Client: The target is a DUF2218 domain-containing protein from Actinomycetes, possibly just one domain of it: MTVAERWTARAAVATSVGERYAKQLASHLGHKAEVREEAEGRRVVLGDGSCLLVPGGAGLELRAEASSPESLAGVQHVVGSHLERFGRRDALVVVWTGPDA

The starting binder is a nanobody: EVQLVESGGGLVQPGGSLRLSCAASRFPFYKYAMYWVRQAPGKGLEWVSEINQLFGYIKYPDSVKGRFTISRDNAKNTLYLQMNSLRPEDTAVYYCAAIDLTNDDYGPDSIDYRGQGTLVTVSS

The predicted pose of the binder on its target:
Amino acid sequence: MTVAERWTARAAVATSVGERYAKQLASHLGHKAEVREEAEGRRVVLGDGSCLLVPGGAGLELRAEASSPESLAGVQHVVGSHLERFGRRDALVVVWTGPDA
Amino acid sequence: EVQLVESGGGLVQPGGSLRLSCAASRFPFYKYAMYWVRQAPGKGLEWVSEINQLFGYIKYPDSVKGRFTISRDNAKNTLYLQMNSLRPEDTAVYYCAAIDLTNDDYGPDSIDYRGQGTLVTVSS
């Protein structure tokens, strides 16, 4: 019996209002997806993956994970593209490091 | 490049069944919500099914709910529409369609990709 693989990617988005963007992302995606509160932030569950939204001193860190590279790409696409759209006025750019197995 | 090719249409009597197929090539399903839409003669485009794998839902309008079933086969990269209890008003060209998951409009006006269509005729 095979344990599901875990693929991860991270992005650190520089912004002075990381908590606001994290709340906006979680609220918007939460209309369709489960959002869980965790100690470090909010986790948006997307299919067989998720993305943890972690506001902090560097702004907003995104920690995406999924059971395959294809699913991870979907998580990255949805979360990253929504954040860039919300942050258009601030010229936000999401650059992912990963995927890492 | 993304390609969507529909098949399985034809002539069927009222009350009959058909299964439509949509073969996708080089199509990263995880980026898109997938739909079946139809266009009856002289009418606009009407959605008849949605499957959204990343957000985990399937939707149908009341006009087909209980009669049509959307599904997908990830191994074959193929989308299906099982149509049961067909009626003359189901006569239309049926298209499979894809809308980027970041698009919040969720309607046929926002289609990014659509196939050439397959004709379904329901007649005595």
């Amino acid at each position: 019996m095979t344990v599901a693989e875990r693929w991860t990617a991270r992005a650190a988005v520089a912004t002075s209002v990381g908590e606001r963007y994290a709340k906006q992302l979680a609220s918007h995606l939460g209309h369709k997806a489960e959002v869980r509160e965790e100690a470090e932030g909010r986790r948006v569950v997307l299919g067989d993956g998720s993305c943890l939204l972690v506001p902090g001193g560097a702004g907003l860190e995104l920690r995406a994970e999924a059971s395959s590279p294809e699913s991870l790409a979907g998580v990255q696409h949805v979360v990253g593209s929504h954040l860039e759209r919300f942050g258009r006025r601030d010229a936000l750019v999401v650059v992912w490091t990963g995927p890492d197995a | 490049e993304v390609q969507l090719v529909e098949s399985g249409g034809g002539l069927v009597q009222p009350g009959g069944s058909l299964r439509l197929s949509c073969a996708a090539s080089r199509f990263p399903f995880y980026k898109y919500a997938m739909y079946w839409v139809r266009q009856a003669p002289g009418k606009g485009l009407e959605w008849v099914s949605e499957i959204n794998q990343l957000f985990g839902y399937i939707k149908y309008p009341d006009s087909v709910k209980g009669r049509f079933t959307i599904s997908r086969d990830n191994a074959k990269n193929t989308l299906y529409l099982q149509m049961n209890s067909l009626r003359p008003e189901d006569t239309a060209v049926y298209y499979c369609a894809a809308i980027d998951l970041t698009n919040d409009d969720y309607g046929p006006d926002s289609i990014d990709y659509r196939g050439q269509g397959t004709l379904v005729t329901v007649s005595s």

How does it sit?

Consultant: All three binding loops reach a mostly helical patch. The structures and effects I describe come from computational prediction, not measurement. Numbering runs sequentially along each chain, without an antibody scheme.

In CDR1, binder Y30 and K31 rest against target G74 and H77, respectively. In CDR2, binder L54 lies among target L46, G74 and V78 and makes a backbone-to-backbone hydrogen bond with G47, while binder F55 meets target K32 and L46.

In CDR3, binder D100 hydrogen-bonds to target H77, and binder L101 touches target V78. Binder T102 sits against target H77, S81 and H82, with a backbone hydrogen bond to R85. Binder D104 hydrogen-bonds to target H28 and forms a salt bridge with R85, and binder Y106 leans on target K32.

Client: Taking that binder as the parent, does the F55W variant lose affinity?

Consultant: Yes, it is predicted to. Phenylalanine fits against target K32 and L46, whereas the tryptophan variant cannot be placed reliably. The double ring may be too bulky here.

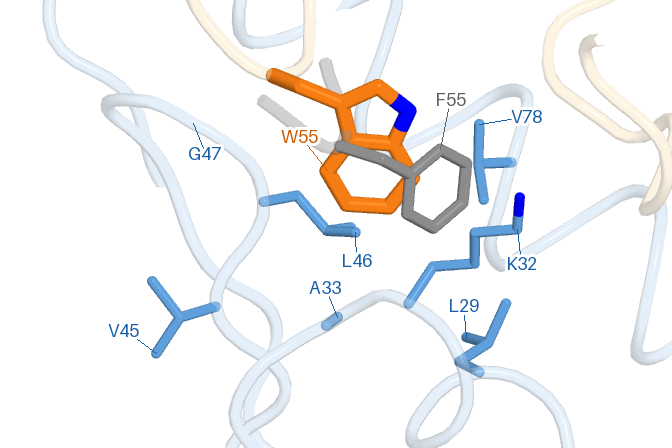
F55W near target K32, L46 and V78, with the old side chain gray, the new one orange and target residues blue. The close-ups each come from a single predicted structure, whose polar contacts are dashed; the description keeps to bonds found in a majority of the models.

Client: Rate T102A as positive, negative or null for affinity.

Consultant: Positive, by prediction, so it joins the parent. Alanine gives up contact with target S81 and H82 but keeps H77 and the backbone bond to R85. That bond needs no threonine hydroxyl, and a smaller side chain may let the loop settle more easily against the helix.

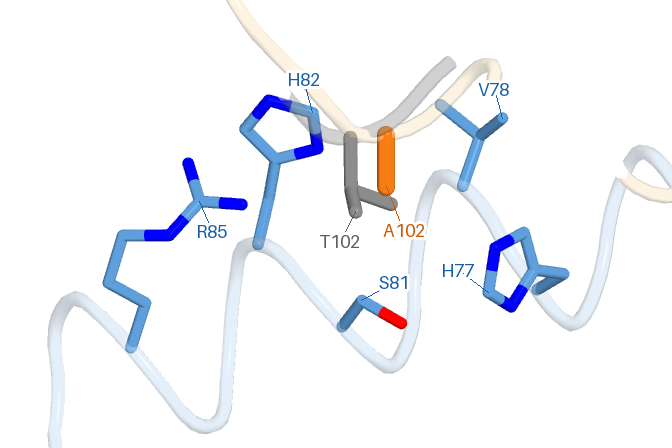
T102A beside target H77, S81, H82 and R85.

Client: Does D100I/L101F/Y106A reduce the binder's hold?

Consultant: Yes, the predicted hold is much weaker, with no dependable pose. In the parent, these residues respectively hydrogen-bond to target H77, graze V78 and lie against K32. The edits remove a polar group, enlarge its neighbour and delete a ring all at once, so I cannot apportion the blame.

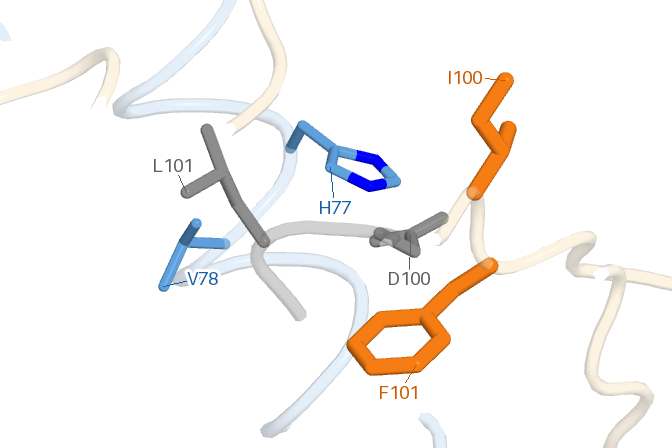
D100I and L101F near target H77 and V78, with the variant overlaid on the parent's pose.

Client: Does the D104Y variant lose affinity?

Consultant: Yes, computed affinity falls. In this parent, aspartate hydrogen-bonds to target H28 and H82 and pairs with the positive charge of R85. Tyrosine only rests against the two histidines. Binder Y57 picks up a contact with target K32, apparently too little to replace that polar network.

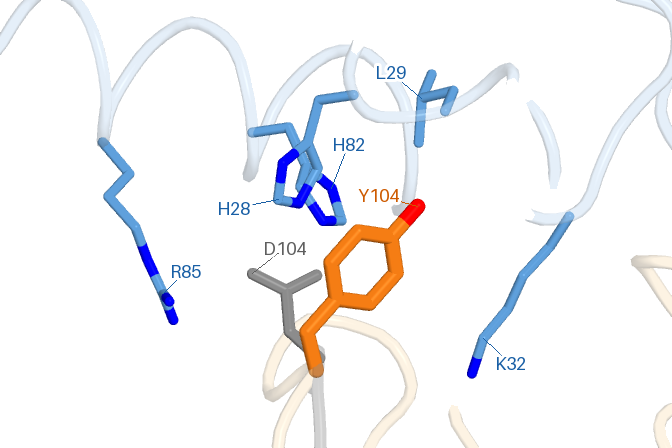
D104Y among target H28, K32, H82 and R85.

Client: How would you rate Y30H for affinity?

Consultant: Null, by prediction, and the parent keeps tyrosine. Its ring lies against target A73 and G74, while histidine meets E70 and A73. This stretch of helix seems to accept either flat ring.

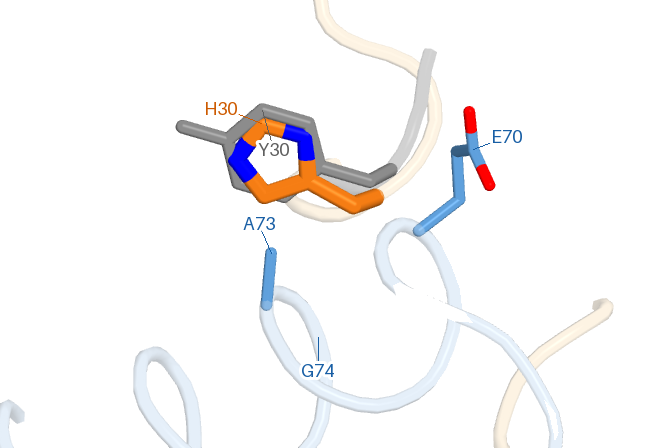
Y30H beside target E70, A73 and G74.

Client: Does D104K weaken the hold?

Consultant: Yes, the modelled hold drops sharply, and the variant has no trustworthy placement. Aspartate's negative charge complements target R85 while its oxygens bond to H28 and H82. Lysine is longer and positive, so it probably both disrupts those bonds and repels the arginine.

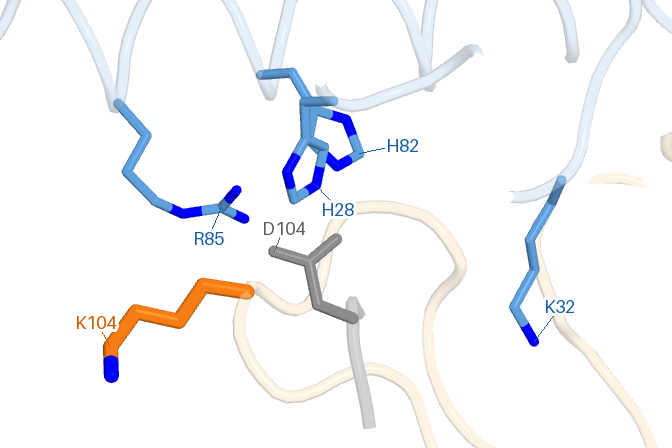
D104K with target H28, K32, H82 and R85.

Client: Does the L54I variant lose affinity?

Consultant: No, it gains predicted affinity and becomes the parent. Both residues nestle against target L46, G74 and V78 and make the backbone bond with G47, so the contacts don't explain the gain. Isoleucine branches closer to the backbone, which might suit the shape of this hydrophobic patch.

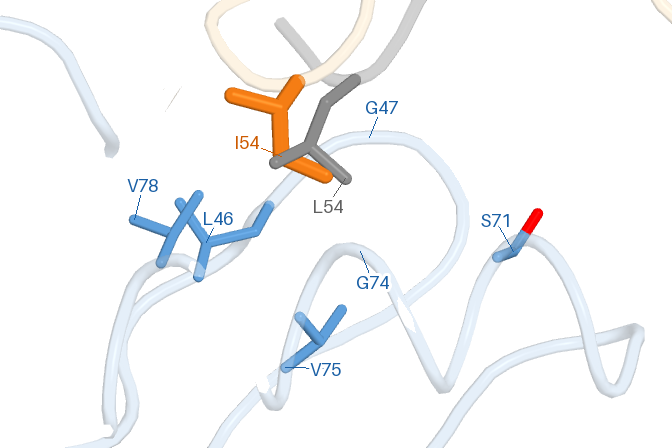
L54I among target L46, G47, G74 and V78.

Client: Is Y30K positive, negative or null for affinity?

Consultant: Strongly negative in the prediction, with the pose left uncertain. Tyrosine now lies against target E70 and A73. Lysine could in principle pair with that glutamate, but a flexible, charged chain seems a poor substitute for a ring's broad face.

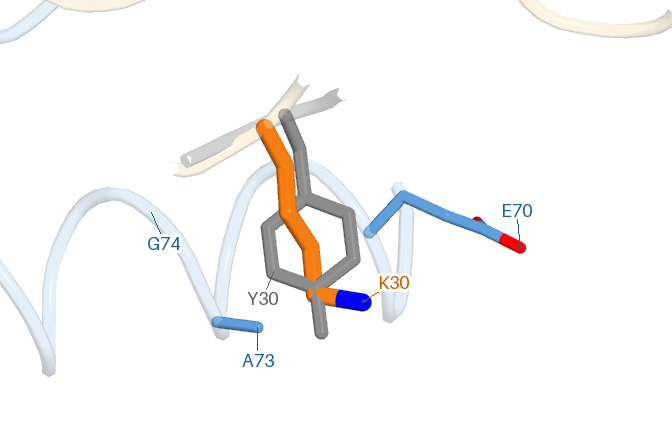
Y30K near target E70, A73 and G74.

Client: On the current parent, does D104Y reduce the hold?

Consultant: Yes, the predicted hold weakens again. The bonds to target H28, H82 and R85 give way to a tyrosine contact with K32. Binder L101 gains contact with target V78 and binder N103 bonds to target R85, but binder D100 and A102 stop packing against target H77. The rearrangement apparently cannot make up for the aspartate.

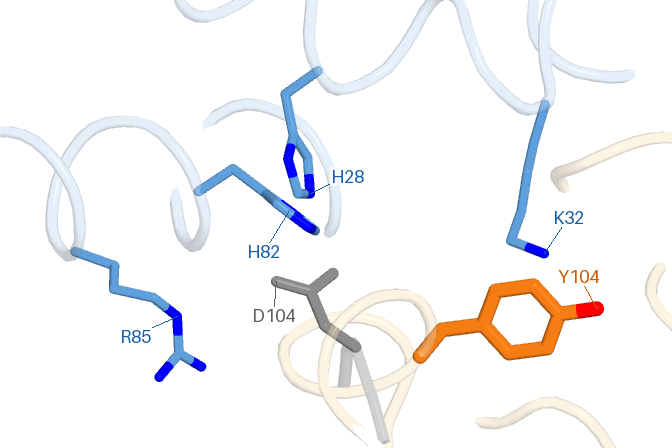
D104Y beside target H28, K32, H82 and R85.

Client: Does the A102I variant lose affinity?

Consultant: Yes, a loss is predicted. Isoleucine keeps the backbone bond but trades alanine's contact with target H77 for S81, H82 and R85. Nearby, binder D100 loses its packing against target H77, and binder D104 its bond to target H82. Binder Y30 switches from target E70 to H77, and binder L101 reaches target V78. The added bulk seems to win contacts while unsettling its neighbours.

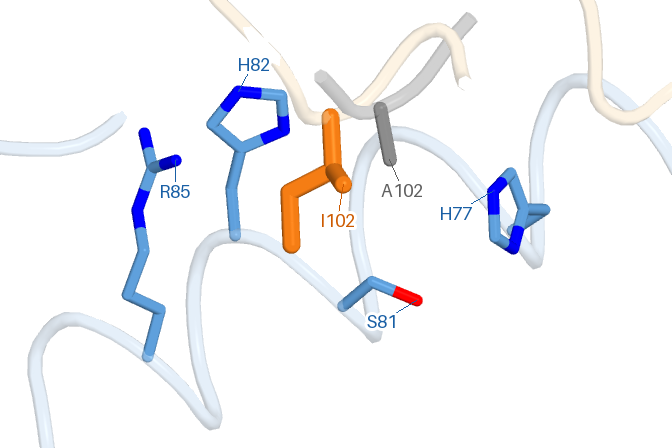
A102I against target H77, S81, H82 and R85.

Client: Rate A102Y for affinity.

Consultant: Negative, and by a large computed margin. Tyrosine retains the backbone bond and meets target S81 and R85, but leaves H77, against which binder D100 also stops packing. The loss comes even though binder L101 gains target V78 and binder Y106 hydrogen-bonds to target K32. With alanine ahead of threonine, isoleucine and tyrosine, I infer that there is little room here.

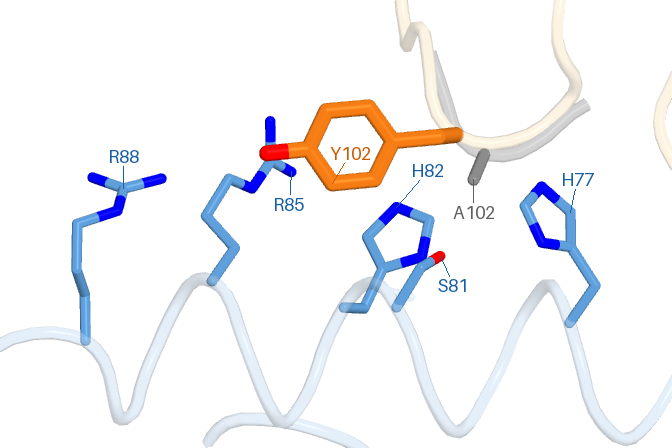
A102Y alongside target H77, S81, R85 and R88.

Client: Does Y30V loosen the hold?

Consultant: Yes, the expected hold is reduced. Tyrosine spans target E70 and A73, whereas valine reaches only E70. Taken with histidine and lysine, this suggests that a ring's shape matters more here than hydrophobicity alone.

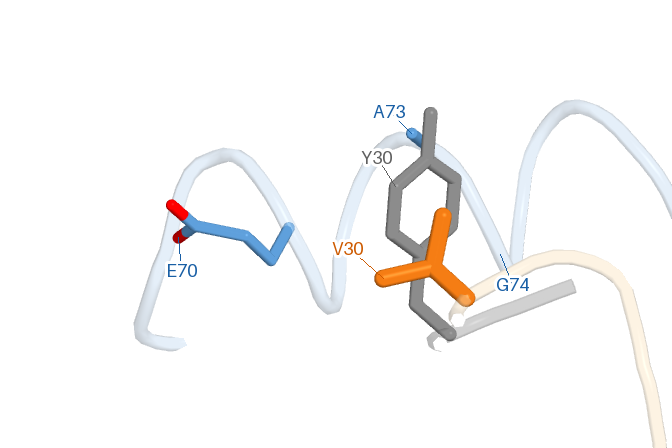
Y30V next to target E70, A73 and G74.

Client: Does the G56N variant lose affinity?

Consultant: No, predicted affinity rises, and the edit is carried forward. Glycine has no consistent contact with the target. Asparagine touches target G47 and hydrogen-bonds to its backbone, plausibly reinforcing the attachment that binder I54 already makes to that loop.

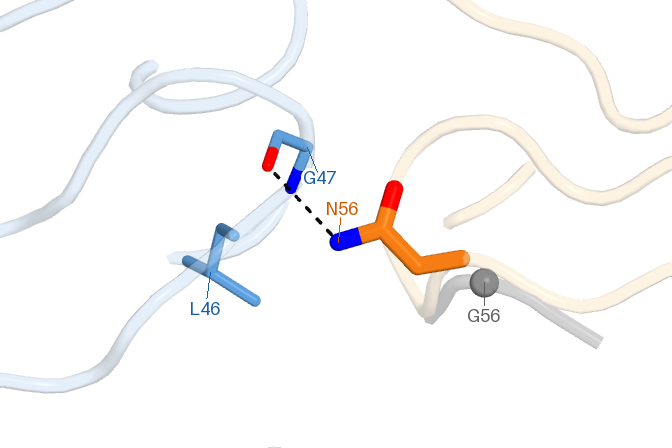
G56N beside target L46 and G47.

Client: Is K31L/F55Y/Y106F positive, negative or null for affinity?

Consultant: Positive, as modelled, and all three enter the parent. Binder L31 keeps lysine's contact with target H77 and adds A73. Binder Y55 retains target K32, A33 and L46, though not phenylalanine's contact with L29. Binder F106 settles against target K32, which tyrosine only brushes in the preceding parent, and binder D104 gains a backbone hydrogen bond to that lysine. Better nonpolar packing may be responsible, but no variant separates these edits.

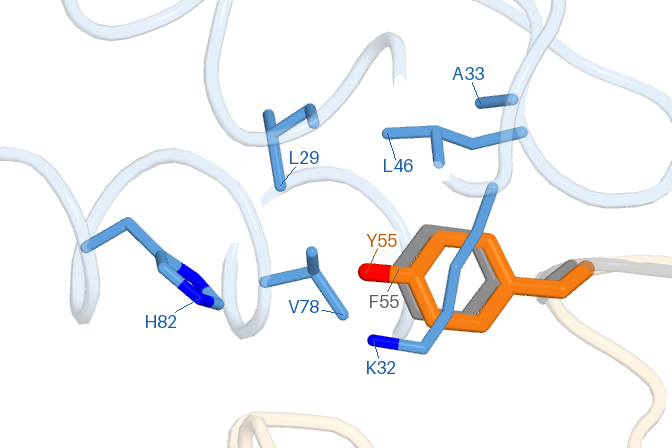
F55Y among target L29, K32, A33 and L46.

Client: Does D100A reduce the hold?

Consultant: Yes, the predicted hold is greatly reduced, and no convincing pose emerges. Aspartate both touches and hydrogen-bonds to target H77. Alanine's methyl group cannot make that bond, which suggests it is an important anchor for CDR3.

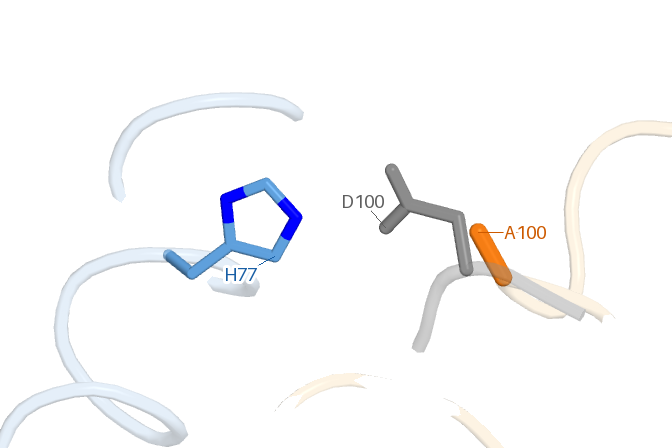
D100A beside target H77, with the variant superimposed on the parent's pose.

Client: Does the Y55Q variant lose affinity?

Consultant: Yes, the computed loss is large, and its placement is unreliable. Tyrosine covers target K32, A33 and L46, a surface rich in hydrocarbon if you include the lysine's stem. Flexible, polar glutamine probably covers it poorly. Since tryptophan also fares badly, a single aromatic ring looks the best fit.

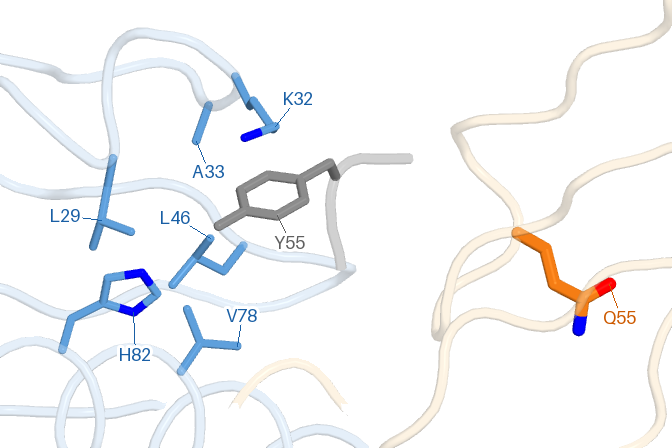
Y55Q near target K32, A33 and L46, with the variant overlaid on the parent's pose.

Client: How does I54M rate for affinity?

Consultant: Strongly negative, by prediction. Isoleucine in this parent touches target L46, G74, V75 and V78. Methionine keeps the backbone bond to target G47 but misses both valines. Binder N56 also loses its contact and bond with target G47, and binder D104 its backbone bond to target K32. An unbranched chain seems to seat the binder less well than either leucine or isoleucine.

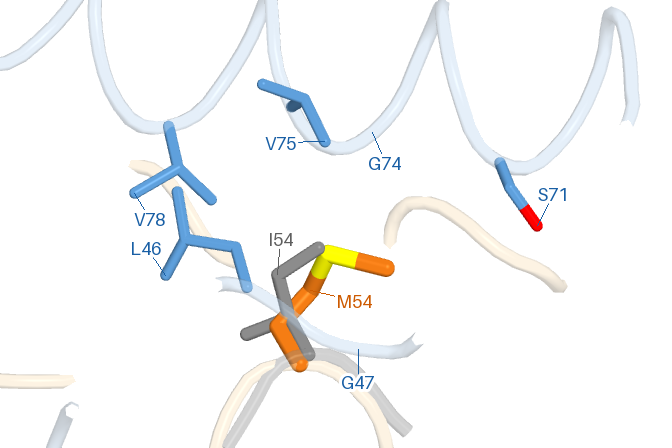
I54M among target L46, G47, G74, V75 and V78.

Client: Which design comes out best overall?

Consultant: The one carrying K31L/L54I/F55Y/G56N/T102A/Y106F. It is predicted to bind far better than the start, and its interface is modelled with confidence: EVQLVESGGGLVQPGGSLRLSCAASRFPFYLYAMYWVRQAPGKGLEWVSEINQIYNYIKYPDSVKGRFTISRDNAKNTLYLQMNSLRPEDTAVYYCAAIDLANDDFGPDSIDYRGQGTLVTVSS

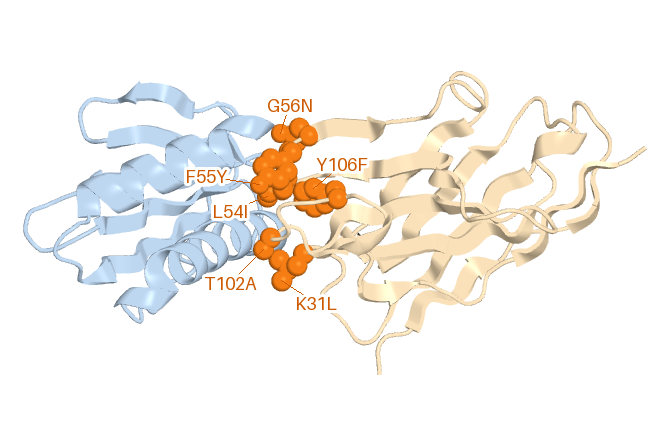
The final complex, with the target pale blue, the binder pale orange and side chains that differ from the start as orange spheres.

Client: What does this target want from a binder?

Consultant: The predictions favor a snug hydrophobic CDR2 and polar anchors in CDR3. In CDR2, that means isoleucine at 54 against target L46, G74, V75 and V78, a single aromatic ring at 55 over target K32, A33 and L46, and asparagine at 56 for the backbone of target G47.

In CDR3, they favor aspartate at 100 for target H77, aspartate at 104 for target H28, H82 and R85, and a small alanine at 102 between them. In CDR1, they favor a ring at 30. Binder L31 and F106 are supported only as a set with Y55.

They argue against bulk at binder position 102, tyrosine or lysine at 104, alanine at 100, methionine at 54, tryptophan or glutamine at 55, and lysine or valine at 30. Extra contacts are not expected to pay if they displace the anchors.